The starting design was an antibody Fv modelled against a DUF2185 domain-containing protein from Nitrospirota. Nothing described here was measured: both the structures and the outcomes were computed.

Target sequence: MHTWQFKEDRNLAVFCLRSIVKAGAVSLYGSHDSEDGMWQFLDGTEPTEPNAMIISLGEVVDLDPTVVELAGLPPGWYTMRSSRNDEWVFRKTERAGA

Starting design, numbered sequentially along each chain: VH: DVHLQESGPGLVKPSQSLSLTCYVTGYSIRSKRLWTWIRQFPGNKLEWMGYIFKIGIAFYNPSLKNRISITRDTSKNQFFLKLNSVTAEDTASYYCAAGGYERAFSPYYWGQGTTLTVSS VL: QIVLTQSPAIMSASPGEKVTLTCSASSTISNAFLYWYQQKPGSSPKLWIYSTDELDSGVPARFSGSGSGTSYSLTISSLEAEDGASYFCHQVSGNIATFGGGTKLEIK

The two are predicted to dock like this:
């Protein structure tokens, strides 16, 4: 059981994947953009036109409550895990060549 | 201040393609916005046509999917609409618009619109 | 594709009246992605309410939004002459957006 820990409310629009939303794939990657604060929740693959999806933060958490563990991810950071049972590892986002 | 301005031919013959440009100033087209095309028919009905997002991922109204293309040129800070095989039913005012996460991606910057007439 | 139905197409009311505009969806939509736009003749649509009940900057406090599931409303608590406009609901579901047909609000 997980309590809501995000600063943002449930109505926040976020970027996700159809595989997570519709097919039960596990969130294995998250990011919190430094420019606009946008949240992404991915399964470890790159978004493509067929797989990309916009939904609410509340809906992502309802589908995968372990996503609330990302609430402390600072803007400009990303996180990964190898499976649902593994710990999230937080890292600062670095842009090669940027 | 963000500004969007549509530009296009005004008149297109049936069966040809409609091409419109949205000129964006005051903000980078590379930002994480939904760069959107919306049209308004005579009688004031609005139709969402599609948007392009982030790295060029595009989403289209299913009723237009076989005829529509939305693209961008980041070096010119512009995005584009192409609509193929037009008919008189495509006569409308065409708007470009943009919205970001702070308004749940709703389009909140709008161009003034440009009228496009499809006529022989 | 989710159909948004706004009825009636034209509504008439006097200053000071409470006005409620409705928007019905053909299937459940997320409150996060239900919006209202105001449009006056000769102008582009303006975002008025987003995420069901969040007033955009500069929108008068007499406006409010409500609803859930398939039934949504925009309410004006005490109508002002300047509120005469067309009002459109709008939604996004599965990356696909639709607009309602609009309600033209005429001031008596």
């Amino acid at each position: 059981m997980h309590t809501w820990q995000f600063k943002e409310d449930r109505n926040l629009a976020v970027f996700c994947l159809r595989s997570i939303v519709k097919a039960g794939a596990v969130s294995l990657y998250g990011s919190h953009d430094s420019e606009d604060g946008m949240w992404q929740f991915l399964d470890g693959t790159e978004p493509t036109e067929p797989n990309a999806m916009i939904i609410s933060l509340g809906e992502v958490v309802d589908l995968d409550p372990t996503v609330v563990e990302l609430a402390g991810l600072p803007p400009g950071w990303y996180t990964m895990r190898s499976s649902r049972n593994d710990e999230w590892v937080f890292r600062k986002t670095e842009r090669a060549g940027a | 201040d963000v500004h969007l301005q549509e530009s296009g031919p005004g008149l297109v013959k049936p069966s040809q393609s409609l091409s419109l440009t949205c000129y964006v100033t005051g903000y980078s087209i590379r930002s994480k916005r939904l760069w959107t095309w919306i049209r308004q028919f005579p009688g004031n009905k609005l139709e969402w046509m599609g948007y392009i997002f982030k790295i060029g991922i595009a989403f289209y109204n299913p009723s237009l999917k076989n005829r529509i293309s939305i693209t961008r040129d980041t070096s010119k800070n512009q995005f584009f609409l192409k609509l193929n095989s037009v008919t008189a039913e495509d006569t409308a005012s065409y708007y470009c618009a943009a919205g970001g996460y702070e308004r749940a991606f709703s389009p909140y910057y709008w161009g003034q619109g440009t009228t496009l007439t499809v006529s022989s | 594709q989710i159909v948004l139905t706004q009825s009636p197409a034209i509504m008439s009311a006097s200053p000071g009246e409470k006005v409620t505009l409705t928007c019905s969806a053909s299937s459940t939509i997320s409150n996060a992605f239900l919006y209202w736009y105001q449009q006056k003749p000769g102008s582009s649509p303006k975002l008025w309410i987003y995420s069901t009940d969040e007033l955009d900057s500069g929108v008068p406090a007499r406006f409010s939004g409500s609803g859930s599931g398939t039934s949504y409303s925009l309410t004006i608590s005490s109508l002002e002459a300047e509120d005469g406009a067309s009002y459109f609901c709008h939604q996004v579901s599965g990356n696909i957006a639709t607009f309602g047909g609009g309600t033209k609000l005429e001031i008596k």

The antibody chains met over a target strand carrying Ile54. Heavy-chain Leu34 and Phe105 and light-chain Phe33 all rested on this residue, and both phenylalanines also reached target Ala13. Light-chain Asn95 hydrogen-bonded to the strand's backbone. Elsewhere, heavy-chain Lys32 formed a salt bridge with target Asp33, heavy-chain Tyr101 lay against target Leu12, Asp36 and Gly37, and CDR-H2 covered target Phe15, Glu49 and Ala52. This design was the first template, meaning the best design so far, from which each candidate was made and against which it was judged.

## Glutamine in CDR-L1

Mutating light-chain phenylalanine 33 to glutamine made predicted binding much weaker. The ring had covered target Ala13, Ile54 and Ile55, a nonpolar patch that a flexible amide probably suited poorly. The candidate could not be placed reliably on the target.

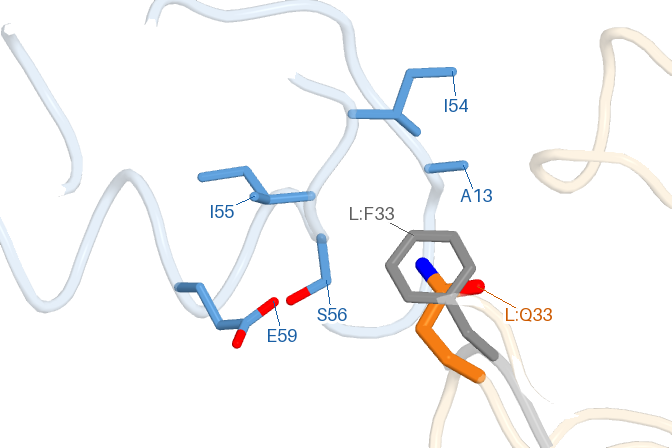
Light-chain phenylalanine 33 (gray) to glutamine (orange), overlaid on the template pose, with target Ala13, Ile54 and Ile55 in blue. Dashes in these pictures mark polar contacts in a single prediction; the text goes by what most predictions agree on, which may be fewer bonds.

## Proline in CDR-L1

Light-chain phenylalanine 33 to proline was predicted to destabilize the complex greatly. No dependable pose emerged. Although nonpolar, proline is short and constrains the backbone, so it may have left the same patch uncovered or distorted the loop.

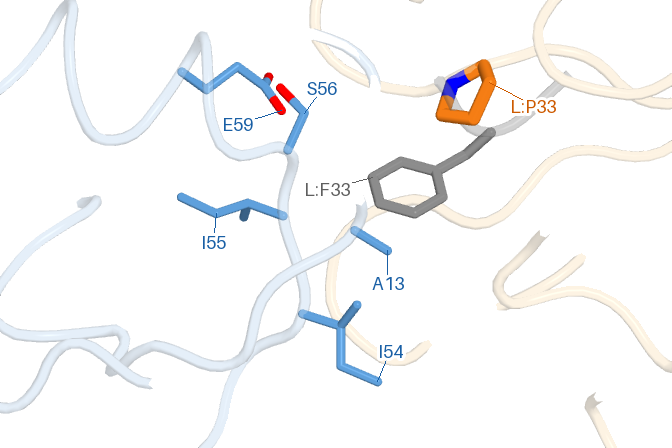
Light-chain phenylalanine 33 to proline, overlaid on the template pose beside target Ala13, Ile54 and Ile55.

## Three aromatic positions

A candidate combining heavy-chain phenylalanine 59 to leucine, heavy-chain tyrosine 101 to phenylalanine and light-chain phenylalanine 33 to aspartate was far inferior by the score. Its placement was uncertain. A carboxylate facing target Ile54 and Ile55 was a plausible liability, but its effect could not be separated from the heavy-chain changes beside target Ala52 and Leu12.

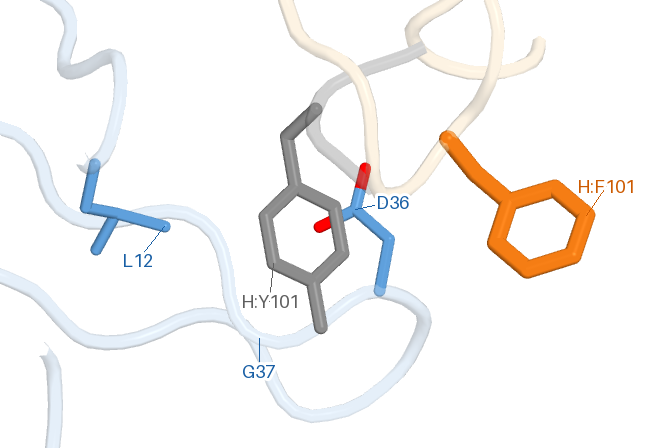
Heavy-chain tyrosine 101 to phenylalanine, overlaid on the template pose near target Leu12, Asp36 and Gly37.

## Across the heavy-chain loops

With heavy-chain lysine 32 to arginine, phenylalanine 53 to tyrosine, tyrosine 101 to lysine and phenylalanine 105 to tyrosine, the modelled interaction got weaker. The pose shifted. Arg32 gained a backbone hydrogen bond to target Asp36 but lacked the salt bridge to Asp33, while Tyr53 stayed on target Phe15. Lys101 only grazed target Asp36, and Tyr105 lost target Met38. Any of these losses could have contributed.

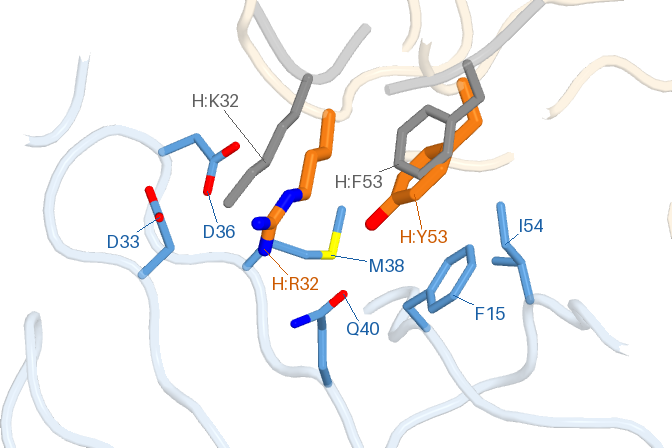
Heavy-chain lysine 32 to arginine and phenylalanine 53 to tyrosine, with target Phe15, Asp33, Asp36 and Met38.

## Tyrosine in CDR-L1

Changing light-chain phenylalanine 33 to tyrosine left predicted binding far weaker. A single added hydroxyl was enough to leave the pose unresolved, suggesting that the site over target Ala13, Ile54 and Ile55 had little tolerance for extra length or polarity.

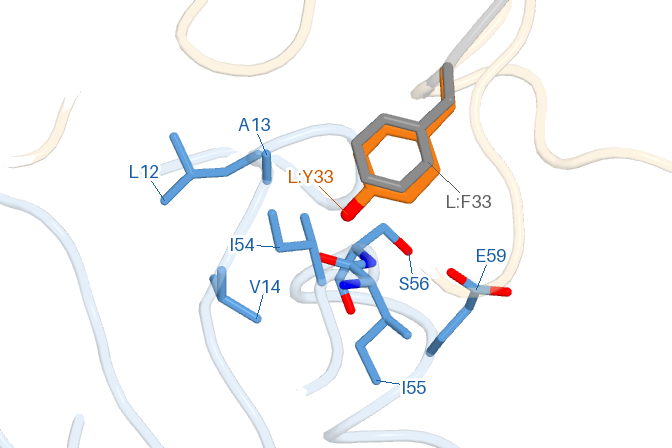
Light-chain phenylalanine 33 to tyrosine, overlaid on the template pose beside target Ala13, Ile54 and Ile55.

## Phenylalanine in CDR-L3

Light-chain asparagine 95 to phenylalanine was predicted to destabilize the complex severely. The asparagine had touched target Met53 and hydrogen-bonded to the backbone of Ala52 and Ile54. The candidate had no trustworthy pose, perhaps because the ring was too bulky to lie so close to the strand.

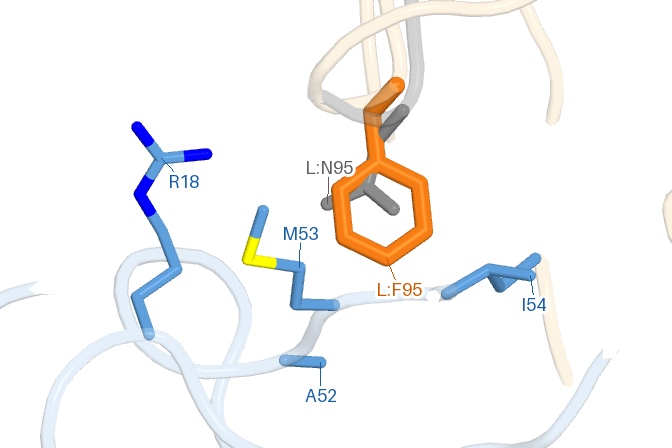
Light-chain asparagine 95 to phenylalanine, with target Ala52, Met53 and Ile54.

## CDR-H2, CDR-H3 and CDR-L3

Heavy-chain lysine 54 to asparagine and tyrosine 101 to valine, together with light-chain asparagine 95 to threonine, made predicted binding stronger, and this candidate became the template. Heavy-chain position 54 had no persistent contact before or after, and Val101 kept only target Leu12. Thr95 gave up the asparagine's hydrogen bonds and rested on target Ala52, while neighbouring light-chain Gly94 gained a backbone-to-backbone hydrogen bond with target Ile54. Smaller side chains may have let the backbones pair, although no mutation was tested alone.

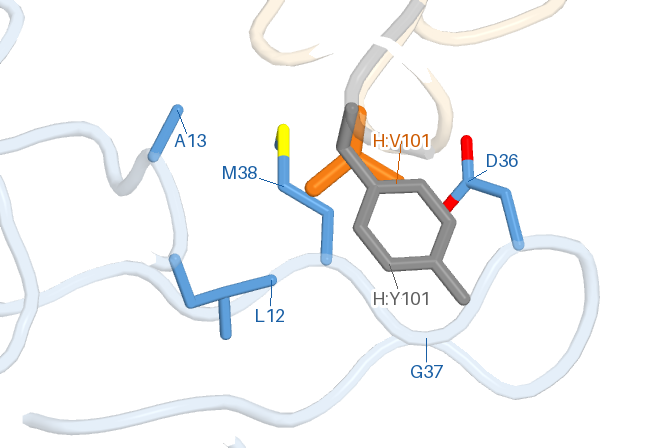
Heavy-chain tyrosine 101 to valine, with target Leu12, Asp36 and Gly37.

## Around target Ala52 and Ile54

The modelled interaction got much weaker with heavy-chain phenylalanine 59 to asparagine, heavy-chain phenylalanine 105 to tyrosine and light-chain valine 92 to histidine. In the template, Phe59 had lain on target Glu49 and Ala52, Phe105 had covered target Ala13, Met38 and Ile54, and Val92 had brushed target Ile54. Each mutation added polarity against a largely nonpolar surface, which might explain why no reliable pose was found.

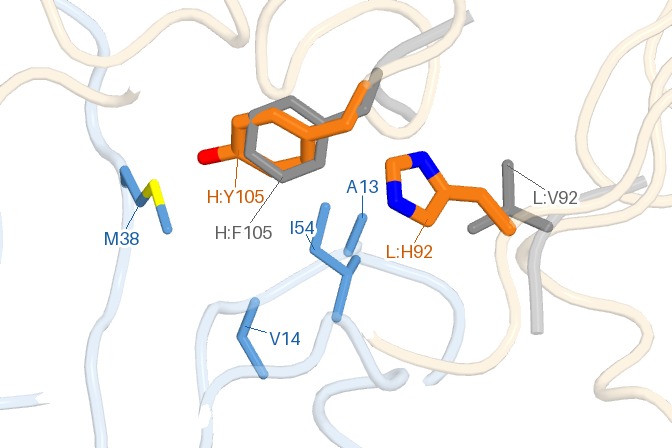
Heavy-chain phenylalanine 105 to tyrosine and light-chain valine 92 to histidine, with target Ala13, Met38 and Ile54.

## Leucine in CDR-H2

Heavy-chain isoleucine 57 to leucine was superior by the score and was carried forward. Isoleucine had contacted target Pro47, Thr48 and Glu49, whereas leucine kept only Pro47 and Thr48. Its different branching may have fitted this loop more comfortably, but the contacts did not explain the gain.

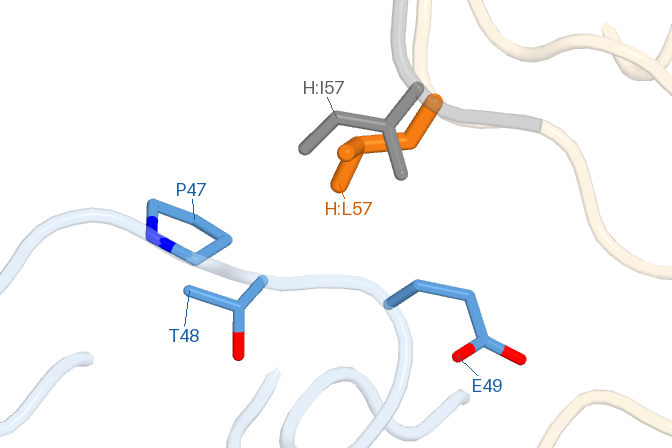
Heavy-chain isoleucine 57 to leucine, with target Pro47, Thr48 and Glu49.

## CDR-H1, CDR-H2 and CDR-L2

Combining heavy-chain leucine 34 to tyrosine, heavy-chain leucine 57 back to isoleucine and light-chain serine 51 to lysine made predicted binding much weaker. Tyr34 lost the leucine's contact with target Ile54, and heavy-chain Lys32 lost a backbone hydrogen bond to target Asp36. Lys51 pressed more closely on target Asn11, and Ile57 regained target Glu49. The reversion undid a favorable mutation, and the lost packing on Ile54 may have added to the cost.

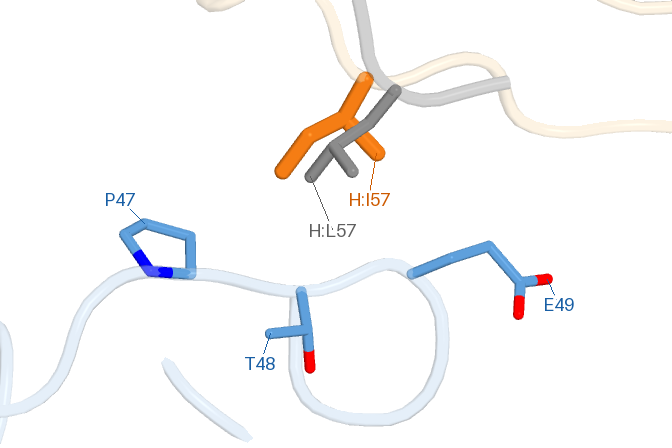
Heavy-chain leucine 57 to isoleucine, with target Pro47, Thr48 and Glu49.

## Aspartate in CDR-H3

Heavy-chain phenylalanine 105 to aspartate was predicted to destabilize the complex. The aspartate still met target Ala13 and Ile54 but no longer reached Met38, and holding a charge against those nonpolar residues was probably costly. New CDR-H1 contacts with target Glu35, Gln40 and Ala98 did not make up the difference.

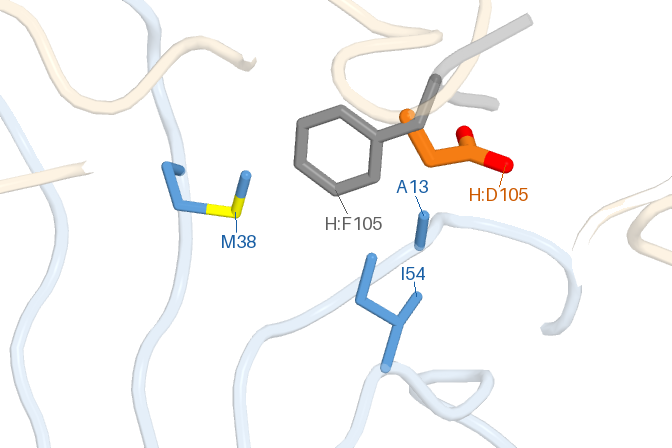
Heavy-chain phenylalanine 105 to aspartate, with target Ala13, Met38 and Ile54.

## Larger side chains on both chains

Heavy-chain lysine 32 to tyrosine, with light-chain serine 30 to arginine and threonine 95 to methionine, proved far inferior by the score. Tyr32 traded the salt bridge with target Asp33 and the bond to Asp36 for a hydrogen bond to Gln40. Arg30 formed a salt bridge with target Glu59 but approached the like charge of target Lys22. Met95 spread along target Ala52, Met53 and Ile54, while CDR-L1 lost contacts with target Asn11 and Ser56. The added bulk may have unsettled the light chain.

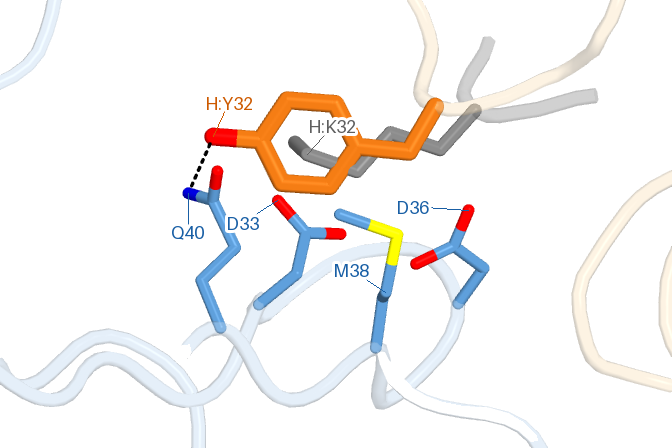
Heavy-chain lysine 32 to tyrosine, with target Asp33, Asp36, Met38 and Gln40.

## Threonine in CDR-H2

Heavy-chain alanine 58 to threonine was predicted to stabilize the complex and entered the template. Alanine had scarcely reached target Glu49, whereas Thr58 made a backbone hydrogen bond to it. This bond apparently outweighed the packing lost between heavy-chain Lys32 and target Asp33, and between heavy-chain Leu57 and target Pro47.

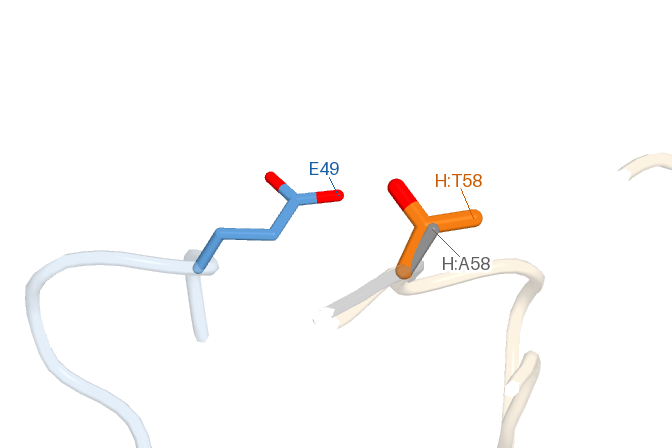
Heavy-chain alanine 58 to threonine, with target Glu49.

## Threonine in CDR-L3

With light-chain glycine 94 to threonine, the modelled interaction got weaker. The backbone hydrogen bond with target Ile54 survived and contact with target Met53 was added, so the contacts offered no explanation. Possibly the loop favored a conformation easier for glycine to adopt.

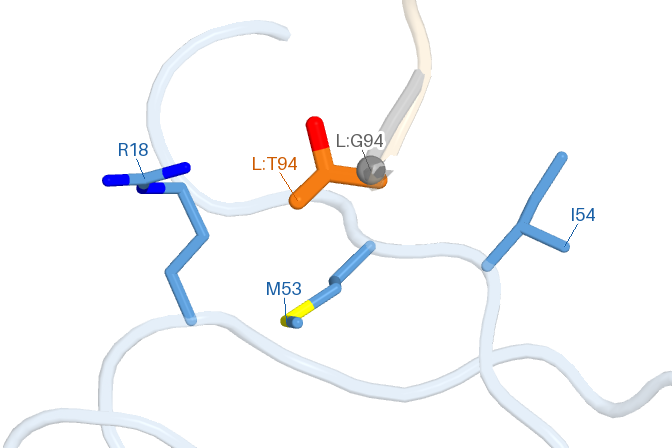
Light-chain glycine 94 to threonine, with target Arg18, Met53 and Ile54.

## CDR-H1, CDR-H2 and CDR-L3

Heavy-chain lysine 32 to arginine, leucine 57 to arginine and phenylalanine 59 to asparagine, joined by light-chain glycine 94 to methionine, made predicted binding far weaker. The complex could not be modelled with confidence. Polar residues had replaced the hydrophobic ones lying on target Thr48, Glu49 and Ala52, and the partners of target Asp33 and Ile54 had changed too, so no single cause could be assigned.

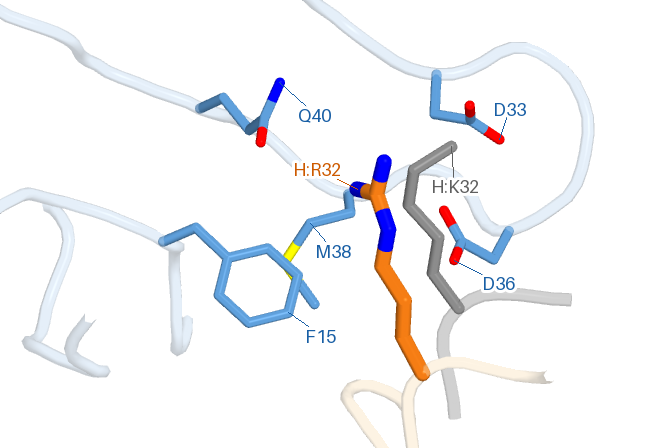
Heavy-chain lysine 32 to arginine, with target Asp33, Asp36 and Met38.

## Consecutive positions in CDR-H1

Heavy-chain arginine 30 to threonine, serine 31 to arginine, lysine 32 to phenylalanine and arginine 33 to valine made the modelled interaction stronger, giving a new template. Positions 30 and 33 had lacked stable contacts, but Thr30 now hydrogen-bonded to target Glu35 and Val33 lay against target Asp36 and Met38. Arg31 and Phe32 only skimmed the surface, and the salt bridge to target Asp33 disappeared.

Nearby heavy-chain residues also adjusted. Asn54 gained a hydrogen bond to target Asp36, Ile55 met target Phe15, and Phe53 moved from target Met38 to target Ile54, which Leu34 released. The benefit probably arose from this rearrangement as a whole.

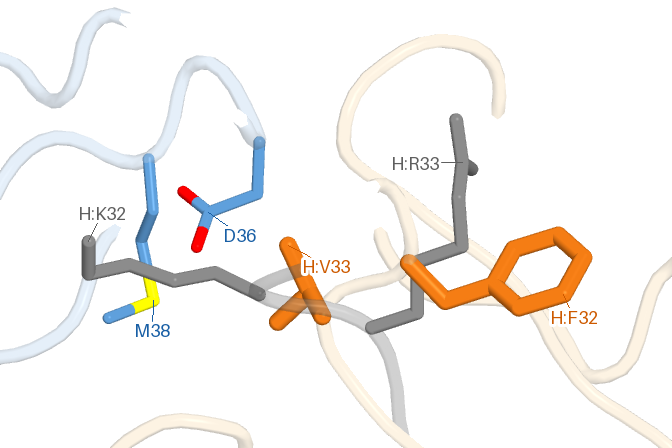
Heavy-chain lysine 32 to phenylalanine and arginine 33 to valine beside target Asp36 and Met38, with the previous template overlaid on the new pose.

## CDR-H1 and the light-chain loops

Heavy-chain valine 33 to leucine, with light-chain phenylalanine 33 to valine, serine 51 to aspartate and threonine 95 to aspartate, was predicted to destabilize the complex greatly. No convincing pose was obtained. Besides enlarging the residue on target Asp36 and Met38, the mutations removed the light-chain ring over target Ala13 and Ile54 and put acids at positions that had touched target Asn11 and Ala52. Given the earlier single mutations, loss of the ring was a likely contributor.

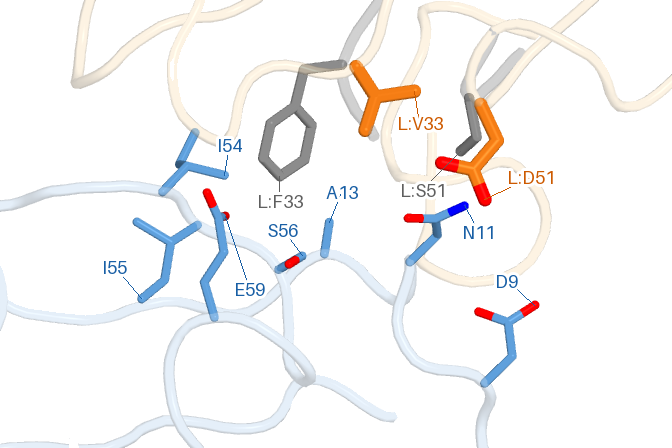
Light-chain phenylalanine 33 to valine and serine 51 to aspartate, overlaid on the template pose near target Asp9, Asn11, Ala13 and Ile54.

## What the predictions favored

The best design was the template with the remodelled CDR-H1, which had a confidently predicted interface and was far superior to the start by the score. It carried heavy-chain Thr30, Arg31, Phe32, Val33, Asn54, Leu57, Thr58 and Val101, and light-chain Thr95.

Final design: VH: DVHLQESGPGLVKPSQSLSLTCYVTGYSITRFVLWTWIRQFPGNKLEWMGYIFNIGLTFYNPSLKNRISITRDTSKNQFFLKLNSVTAEDTASYYCAAGGVERAFSPYYWGQGTTLTVSS VL: QIVLTQSPAIMSASPGEKVTLTCSASSTISNAFLYWYQQKPGSSPKLWIYSTDELDSGVPARFSGSGSGTSYSLTISSLEAEDGASYFCHQVSGTIATFGGGTKLEIK

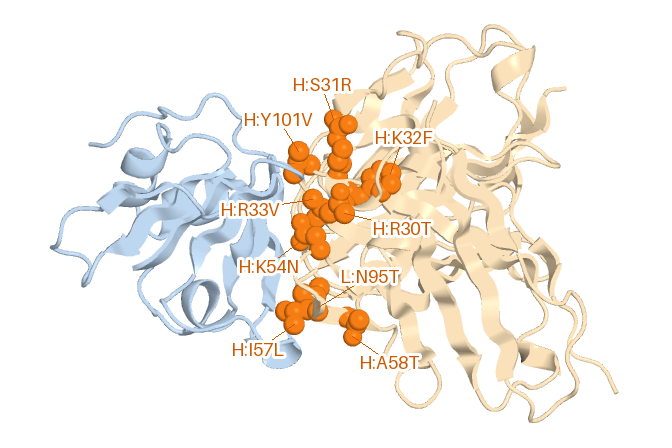
The final complex, with the target pale blue, the binder pale orange and side chains that differ from the start as orange spheres.

Above all, the predictions favored nonpolar rings over target Ala13 and Ile54, supplied by light-chain Phe33 and heavy-chain Phe105. Along the same target strand they favored a compact CDR-L3, with light-chain Gly94 pairing with the backbone of target Ile54 and Thr95 resting on target Ala52. From target Pro47 to Ala52, the preferred partners were hydrophobic heavy-chain Leu57 and Phe59, flanking a Thr58 that hydrogen-bonded to target Glu49. Around target Glu35, Asp36 and Met38, the best design used neutral hydrogen-bonding residues (heavy-chain Thr30 and Asn54) and small hydrophobic ones (heavy-chain Val33 and Val101), although these were introduced only in combinations.

The predictions argued against replacing light-chain Phe33, even with tyrosine, placing an acid at heavy-chain position 105, or adding bulk at light-chain positions 94 and 95. Additional contacts did not guarantee stronger predicted binding, and the starting salt bridge could be given up, but every favored candidate kept both central phenylalanines.